Questions and answers on a nanobody for a DUF6388 family protein

What is the target, and what is set against it? The target is a DUF6388 family protein from Robbsia, and the binder is a nanobody, a single antibody domain that usually grips with three loops, CDR1, CDR2 and CDR3. Residues are numbered sequentially along each chain.

Target sequence: MSPEQLAEATRRFLEKNPKIANRIDMAAISDARQHDVSEDETRRFHIERAIGQQARMFNLDPYRYLLRLGVDDPAERERLSDAYDREAAQELGMTLEEYRKPTAAH

Starting nanobody: EVQLVESGGGVVQPGGSLRLSCVASRISLALSTIAWYRQTPGNQRDWLATIRPDGRPFYADSVKGRFTVSRDNAKNTVYLQMNSLRPEDTALYYCRDRMLNYWGQGTLVTVSS

How does the starting design sit? The model does not settle on a placement for it, so its contacts cannot be read with any trust. Every structure and every verdict here is computed by a prediction model, and nothing has been tested in the lab. Each step tries one or two swaps on the reference, meaning the best design so far, and a swap is carried forward only if the new design replaces it.

What happens when Tyr102, near the end of CDR3, becomes asparagine, Y102N? The swap is predicted to be neutral, and the reference stays. An aromatic side chain gives way to a small polar one, but neither version is placed confidently, so no contacts explain the result.

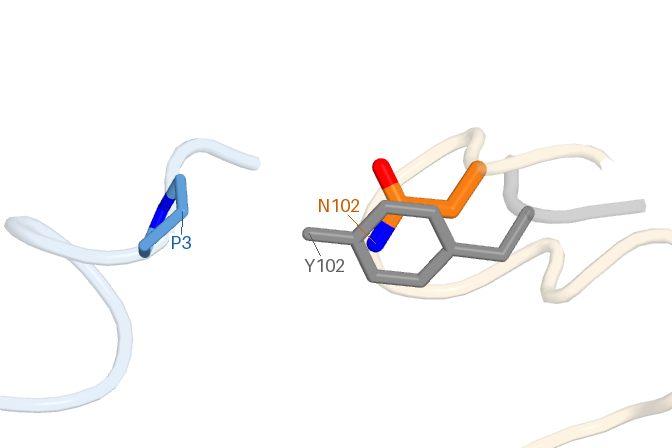
Close-up of Y102N, with the old side chain gray, the new one orange and the target's Pro3 blue. Each close-up shows one of several predicted models, with close polar atoms joined by dashes; the discussion ignores those that don't recur across predictions.

What if Leu31 in CDR1 becomes arginine, L31R? The design ranks worse, and leucine stays. Neither side chain has a trustworthy position. One possible inference is that a charged side chain is less welcome here than a greasy one.

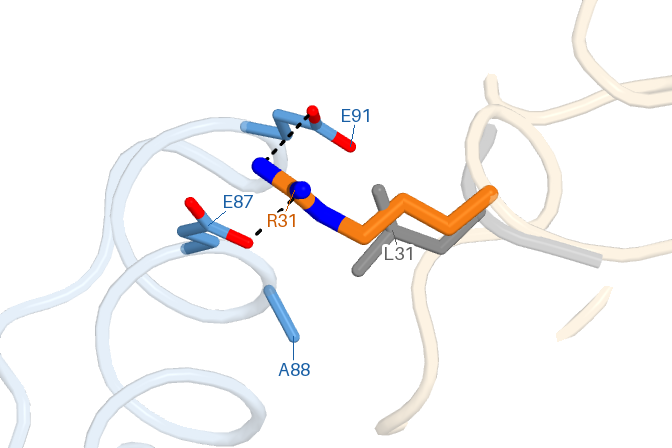
Close-up of L31R, the old binder laid onto the new pose, with the target's Glu87, Ala88 and Glu91 drawn.

In CDR3, what does reversing the charge at Arg98 do, through R98E? Predicted affinity falls, and the reference is unchanged. The pose is unsettled before and after, so the contacts are silent, but the loss would fit a site that prefers a positive charge at this position.

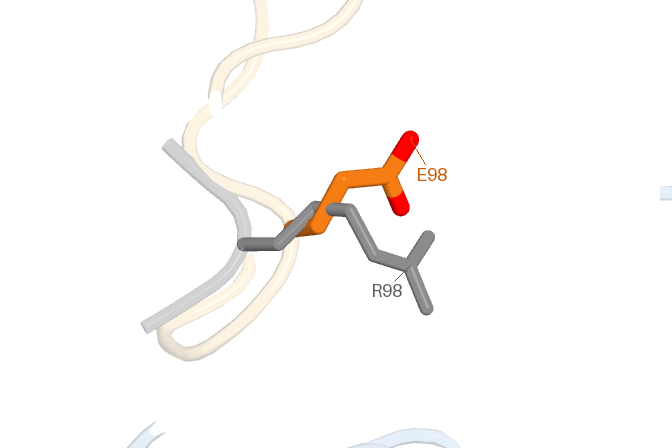
Close-up of R98E, the old binder laid onto the new pose, with no target residue close enough to be drawn.

Can Arg52 in CDR2 give up its charge for methionine, R52M? It is predicted to be neutral, so the arginine remains. The new methionine only grazes the target's Tyr99 and His106, while the old arginine has no reliable contacts for comparison. So light a touch may simply be too little to change the ranking.

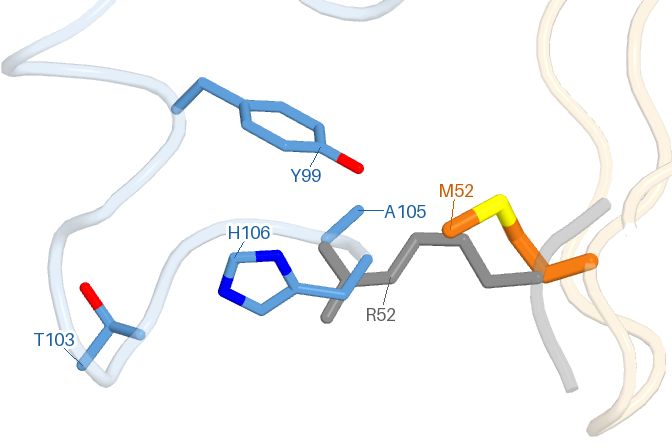
Close-up of R52M, with the target's Tyr99, Thr103, Ala105 and His106 drawn.

Does Arg98 fare differently when its charge is removed rather than reversed, as in R98N? This version also ranks worse, and arginine is kept. Asparagine is polar but neutral and shorter. No confident contacts exist on either side, though the result again fits a useful positive charge here.

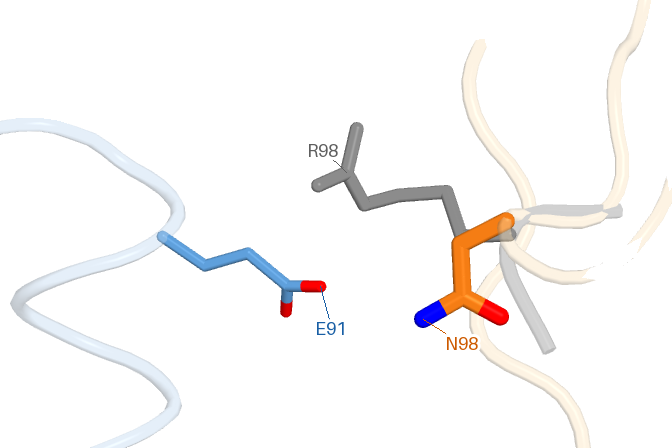
Close-up of R98N, the old binder laid onto the new pose, with the target's Glu91 drawn.

What does a large aromatic ring do at Pro53 in CDR2, through P53F? There is no clear change in predicted affinity, and proline stays. With neither version confidently placed, the contacts cannot say whether the ring finds a surface to cover.

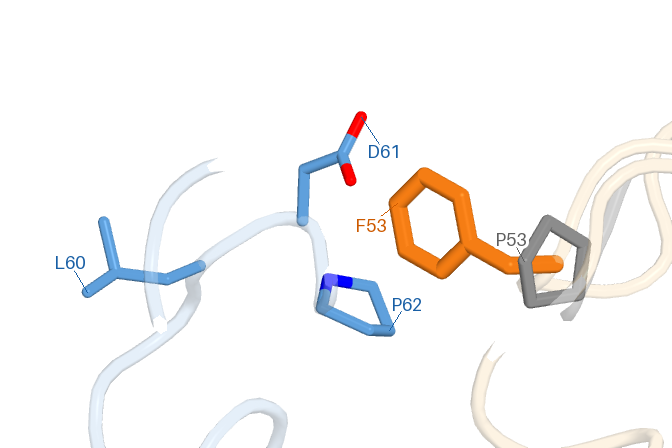
Close-up of P53F, with the target's Leu60, Asp61 and Pro62 drawn.

What if two loops change together, S28T in CDR1 and R56I in CDR2? The pair ranks about level with the reference, which stays as it was. Thr28 now rests against the target's Phe45 and Glu48, and Ile56 against His106, where the starting residues had no reliable contacts. Gaining visible contacts is evidently not enough by itself, and the pair hides what each swap does alone.

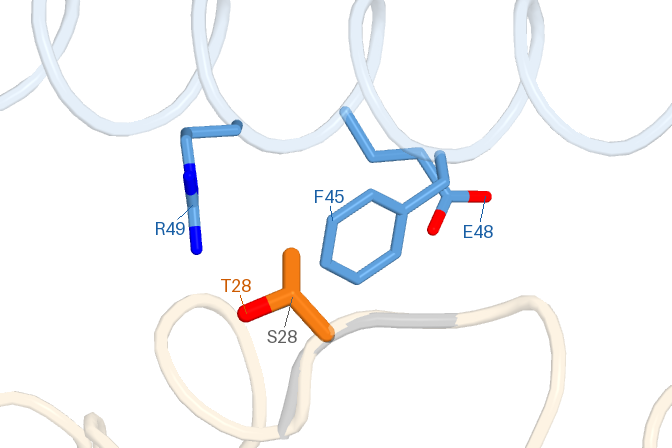
Close-up of S28T, the old binder laid onto the new pose, with the target's Phe45, Glu48 and Arg49 drawn.

And L31F in CDR1 together with R56K in CDR2? The pair is predicted to be deleterious, and neither swap is kept. Phenylalanine is greasy like leucine but bulkier, and lysine keeps arginine's charge. The pose stays unsettled, so the contacts neither explain the loss nor say which swap is responsible.

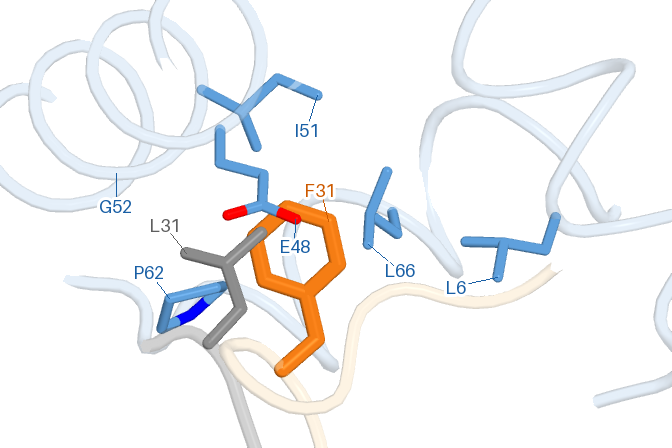
Close-up of L31F, with the target's Leu6, Glu48, Ile51, Gly52, Pro62 and Leu66 drawn.

Does Pro53 respond to a small polar side chain, P53S? The swap is predicted to be neutral, and proline remains. Serine has no confident contact, and neither did the proline, so the reason stays open.

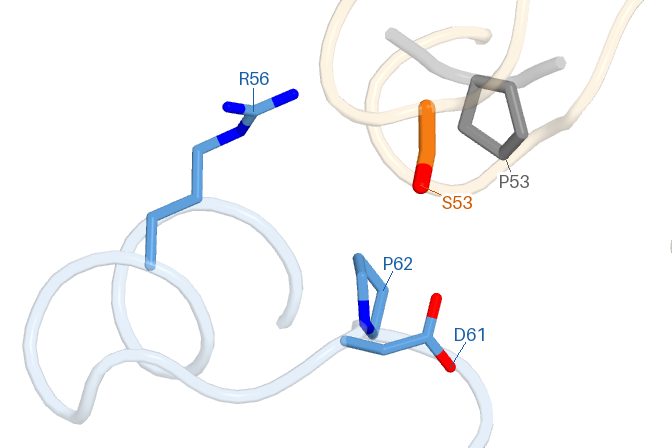
Close-up of P53S, with the target's Arg56, Asp61 and Pro62 drawn.

At Thr50 in CDR2, what does the largest aromatic side chain do, through T50W? Predicted affinity rises by a large margin, and Trp50 enters the reference. The threonine had no reliable contacts, whereas the tryptophan lies against the target's Ala88, Glu91 and Leu92. A broad, mostly greasy ring probably covers this helix surface far better than a small threonine can.

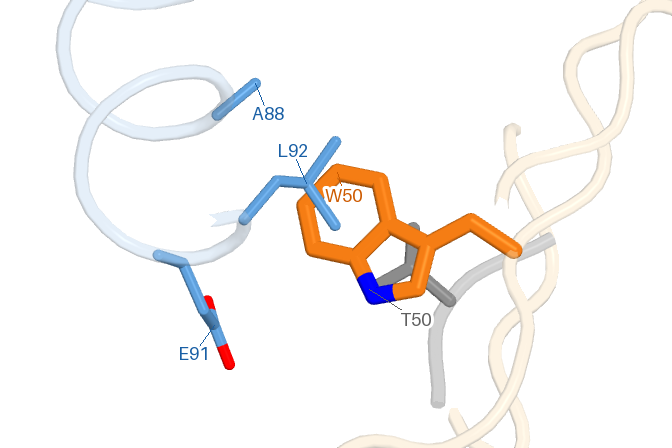
Close-up of T50W, with the target's Ala88, Glu91 and Leu92 drawn.

Would a smaller ring serve as well, if W50F is joined by R26L in CDR1? This design ranks worse, so Trp50 and Arg26 both stay. Phe50 still touches Ala88 and Leu92 but loses Glu91, and Leu26 still touches Glu41 but loses the salt bridge that Arg26 made with it. Arg98 gains a salt bridge with Glu91, which does not make up the difference. The smaller ring's reduced coverage may contribute, but the two swaps cannot be separated.

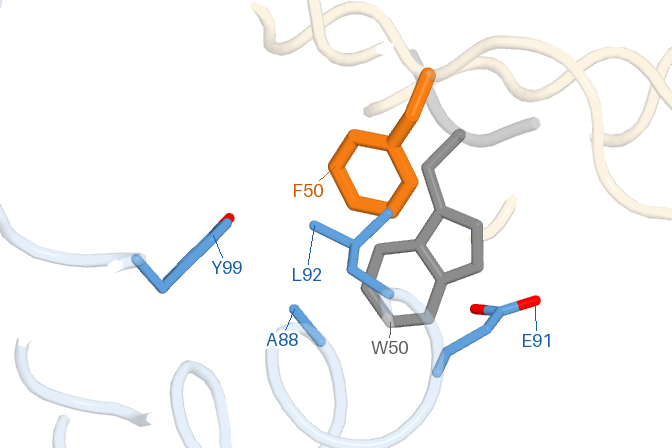
Close-up of W50F, with the target's Ala88, Glu91, Leu92 and Tyr99 drawn.

What if Met99 in CDR3 becomes polar, M99Q? The result is a predicted loss, and methionine is kept. Met99 packs against the target's Tyr63 and Leu66. Gln99 gives that up for a hydrogen bond to Tyr84, and nearby Tyr37 loses its hydrogen bond to Glu91. A polar side chain is probably a poor replacement for a greasy one against this largely greasy patch.

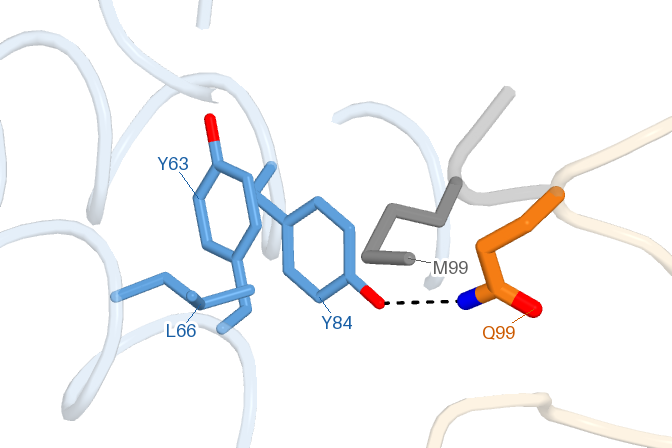
Close-up of M99Q, with the target's Tyr63, Leu66 and Tyr84 drawn.

What does removing the side chain at Ser28 in CDR1 do, through S28G? The design ranks far better, and Gly28 joins Trp50 in the reference. The serine's packing against Phe45 and Glu48 goes, but the backbone hydrogen bond to Glu48 remains. Arg26 loses its salt bridge with Glu41. Over in CDR3, Met99 now meets the target's Met1, and Leu100 packs against Leu6. Those new contacts may account for the gain, though they do not show how a change at residue 28 brings them about.

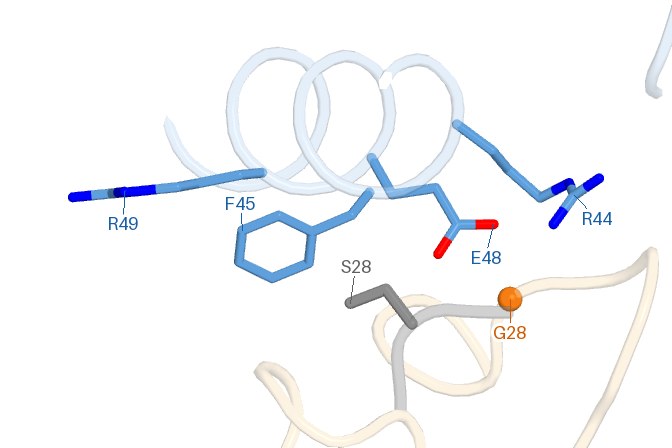
Close-up of S28G, with the target's Arg44, Phe45, Glu48 and Arg49 drawn.

Can two leucines be exchanged at once, L31T in CDR1 and L100F in CDR3? Predicted affinity falls sharply, and both leucines stay. Leu31 packs against Glu48, Ile51 and Pro62, while Thr31 keeps only Pro62. Phe100 leaves Leu6 for Glu48, and the whole pose shifts. Threonine's smaller, more polar side chain may hold this surface less well, but the pair does not isolate it.

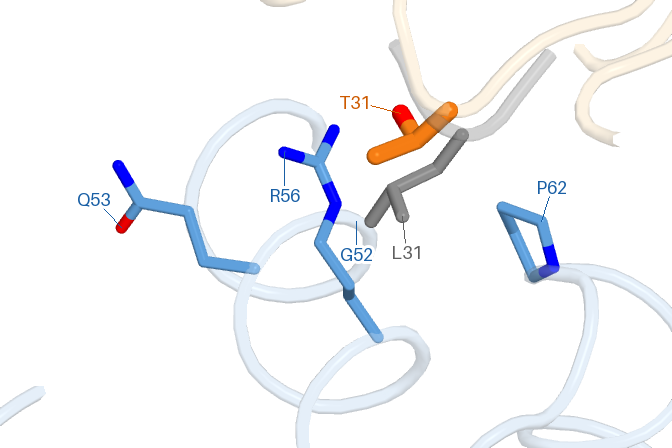
Close-up of L31T, the old binder laid onto the new pose, with the target's Gly52, Gln53, Arg56 and Pro62 drawn.

What about proline at the same CDR1 position, L31P, on its own? It is predicted to be strongly deleterious, and leucine stays. Pro31 touches only Gly52 in place of Glu48, Ile51 and Pro62. The pose shifts, and Met99 loses its contacts with Met1. The likely reason is that proline, smaller and more rigid, cannot stand in for leucine's reach.

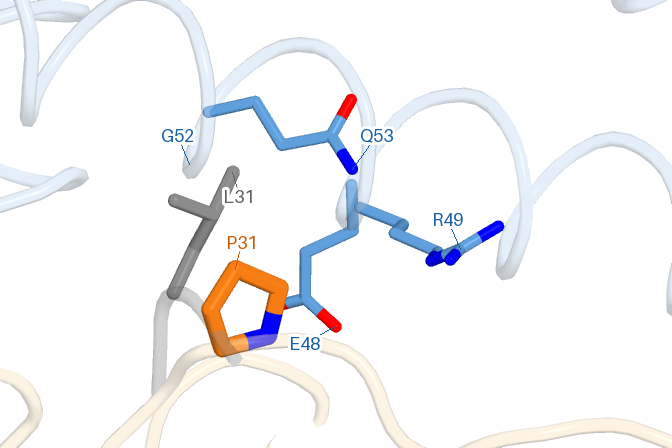
Close-up of L31P, the old binder laid onto the new pose, with the target's Glu48, Arg49, Gly52 and Gln53 drawn.

What if G28K in CDR1 is combined with P53F in CDR2? The pair ranks far worse, so Gly28 and Pro53 remain. Lys28 loses the backbone hydrogen bond to Glu48 and scarcely meets that residue. Phe53 keeps Pro62 and adds Asp61, yet Arg56 loses its salt bridge with the target's Glu98. The bulk of lysine may disturb a tight spot, but the two swaps are not separated here.

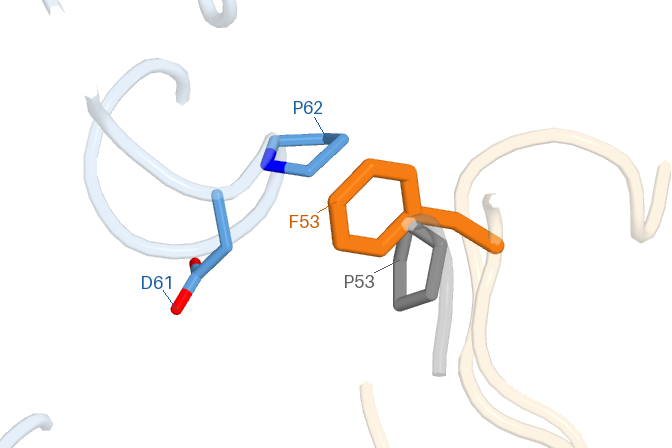
Close-up of P53F, with the target's Asp61 and Pro62 drawn.

And F58Y in CDR2 with R98K in CDR3? The pair is predicted to be beneficial, and both swaps enter the reference. Tyr58 keeps Leu92 but gives up Met94 and Tyr99. Arg98 had packed against Tyr84 and Ala88, with a hydrogen bond to the backbone of Tyr84; Lys98 instead forms salt bridges with Glu87 and Glu91. That pairing of opposite charges is a plausible source of the gain, although the pair leaves the credit shared.

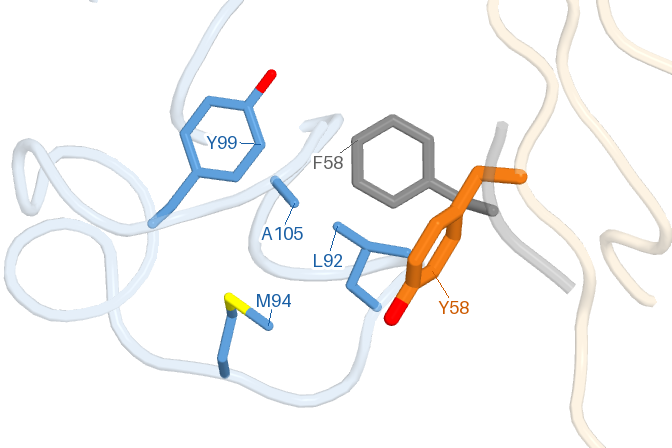
Close-up of F58Y, with the target's Leu92, Met94, Tyr99 and Ala105 drawn.

Which design ends up on top? It is the one carrying T50W, S28G, F58Y and R98K, which ranks far better than the start and has a confidently predicted interface.

Best design: EVQLVESGGGVVQPGGSLRLSCVASRIGLALSTIAWYRQTPGNQRDWLAWIRPDGRPYYADSVKGRFTVSRDNAKNTVYLQMNSLRPEDTALYYCRDKMLNYWGQGTLVTVSS

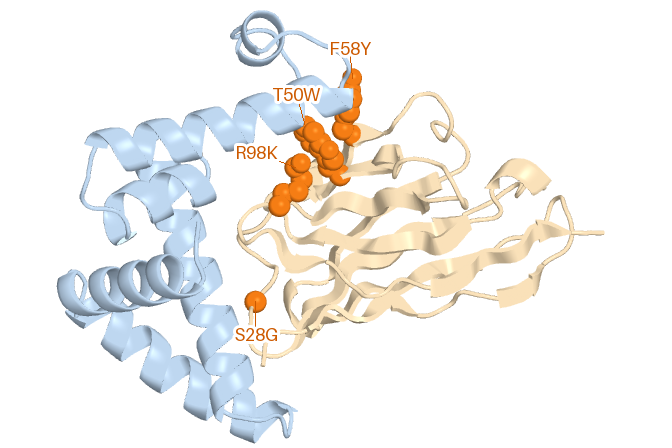
The whole final complex, with the target pale blue, the binder pale orange, and the side chains that differ from the start shown as orange spheres.

So what does this target want from a binder? The predictions favor a broad aromatic side chain at position 50, where tryptophan lies against Ala88 and Leu92; phenylalanine ranks worse there, but only in company with R26L. They favor leucine at 31, packed among Glu48, Ile51, Pro62 and Leu66. Arginine and proline each rank worse there alone, and phenylalanine and threonine do so in pairs. At 99 they favor a greasy methionine, against Met1, Leu6, Tyr63 and Leu66, over polar glutamine.

Position 98 calls for a positive charge facing Glu87 and Glu91. Glutamate and asparagine both rank worse than arginine, while lysine's advantage over arginine is less certain because it arrives with F58Y. At 28, glycine is favored over serine, and lysine is best avoided, with the caution that it was tried only alongside P53F. Position 53 looks tolerant, but its single swaps were judged before the pose settled. In short, the predictions favor greasy side chains over the greasy patches, positive charge beside the glutamates, and little bulk at position 28.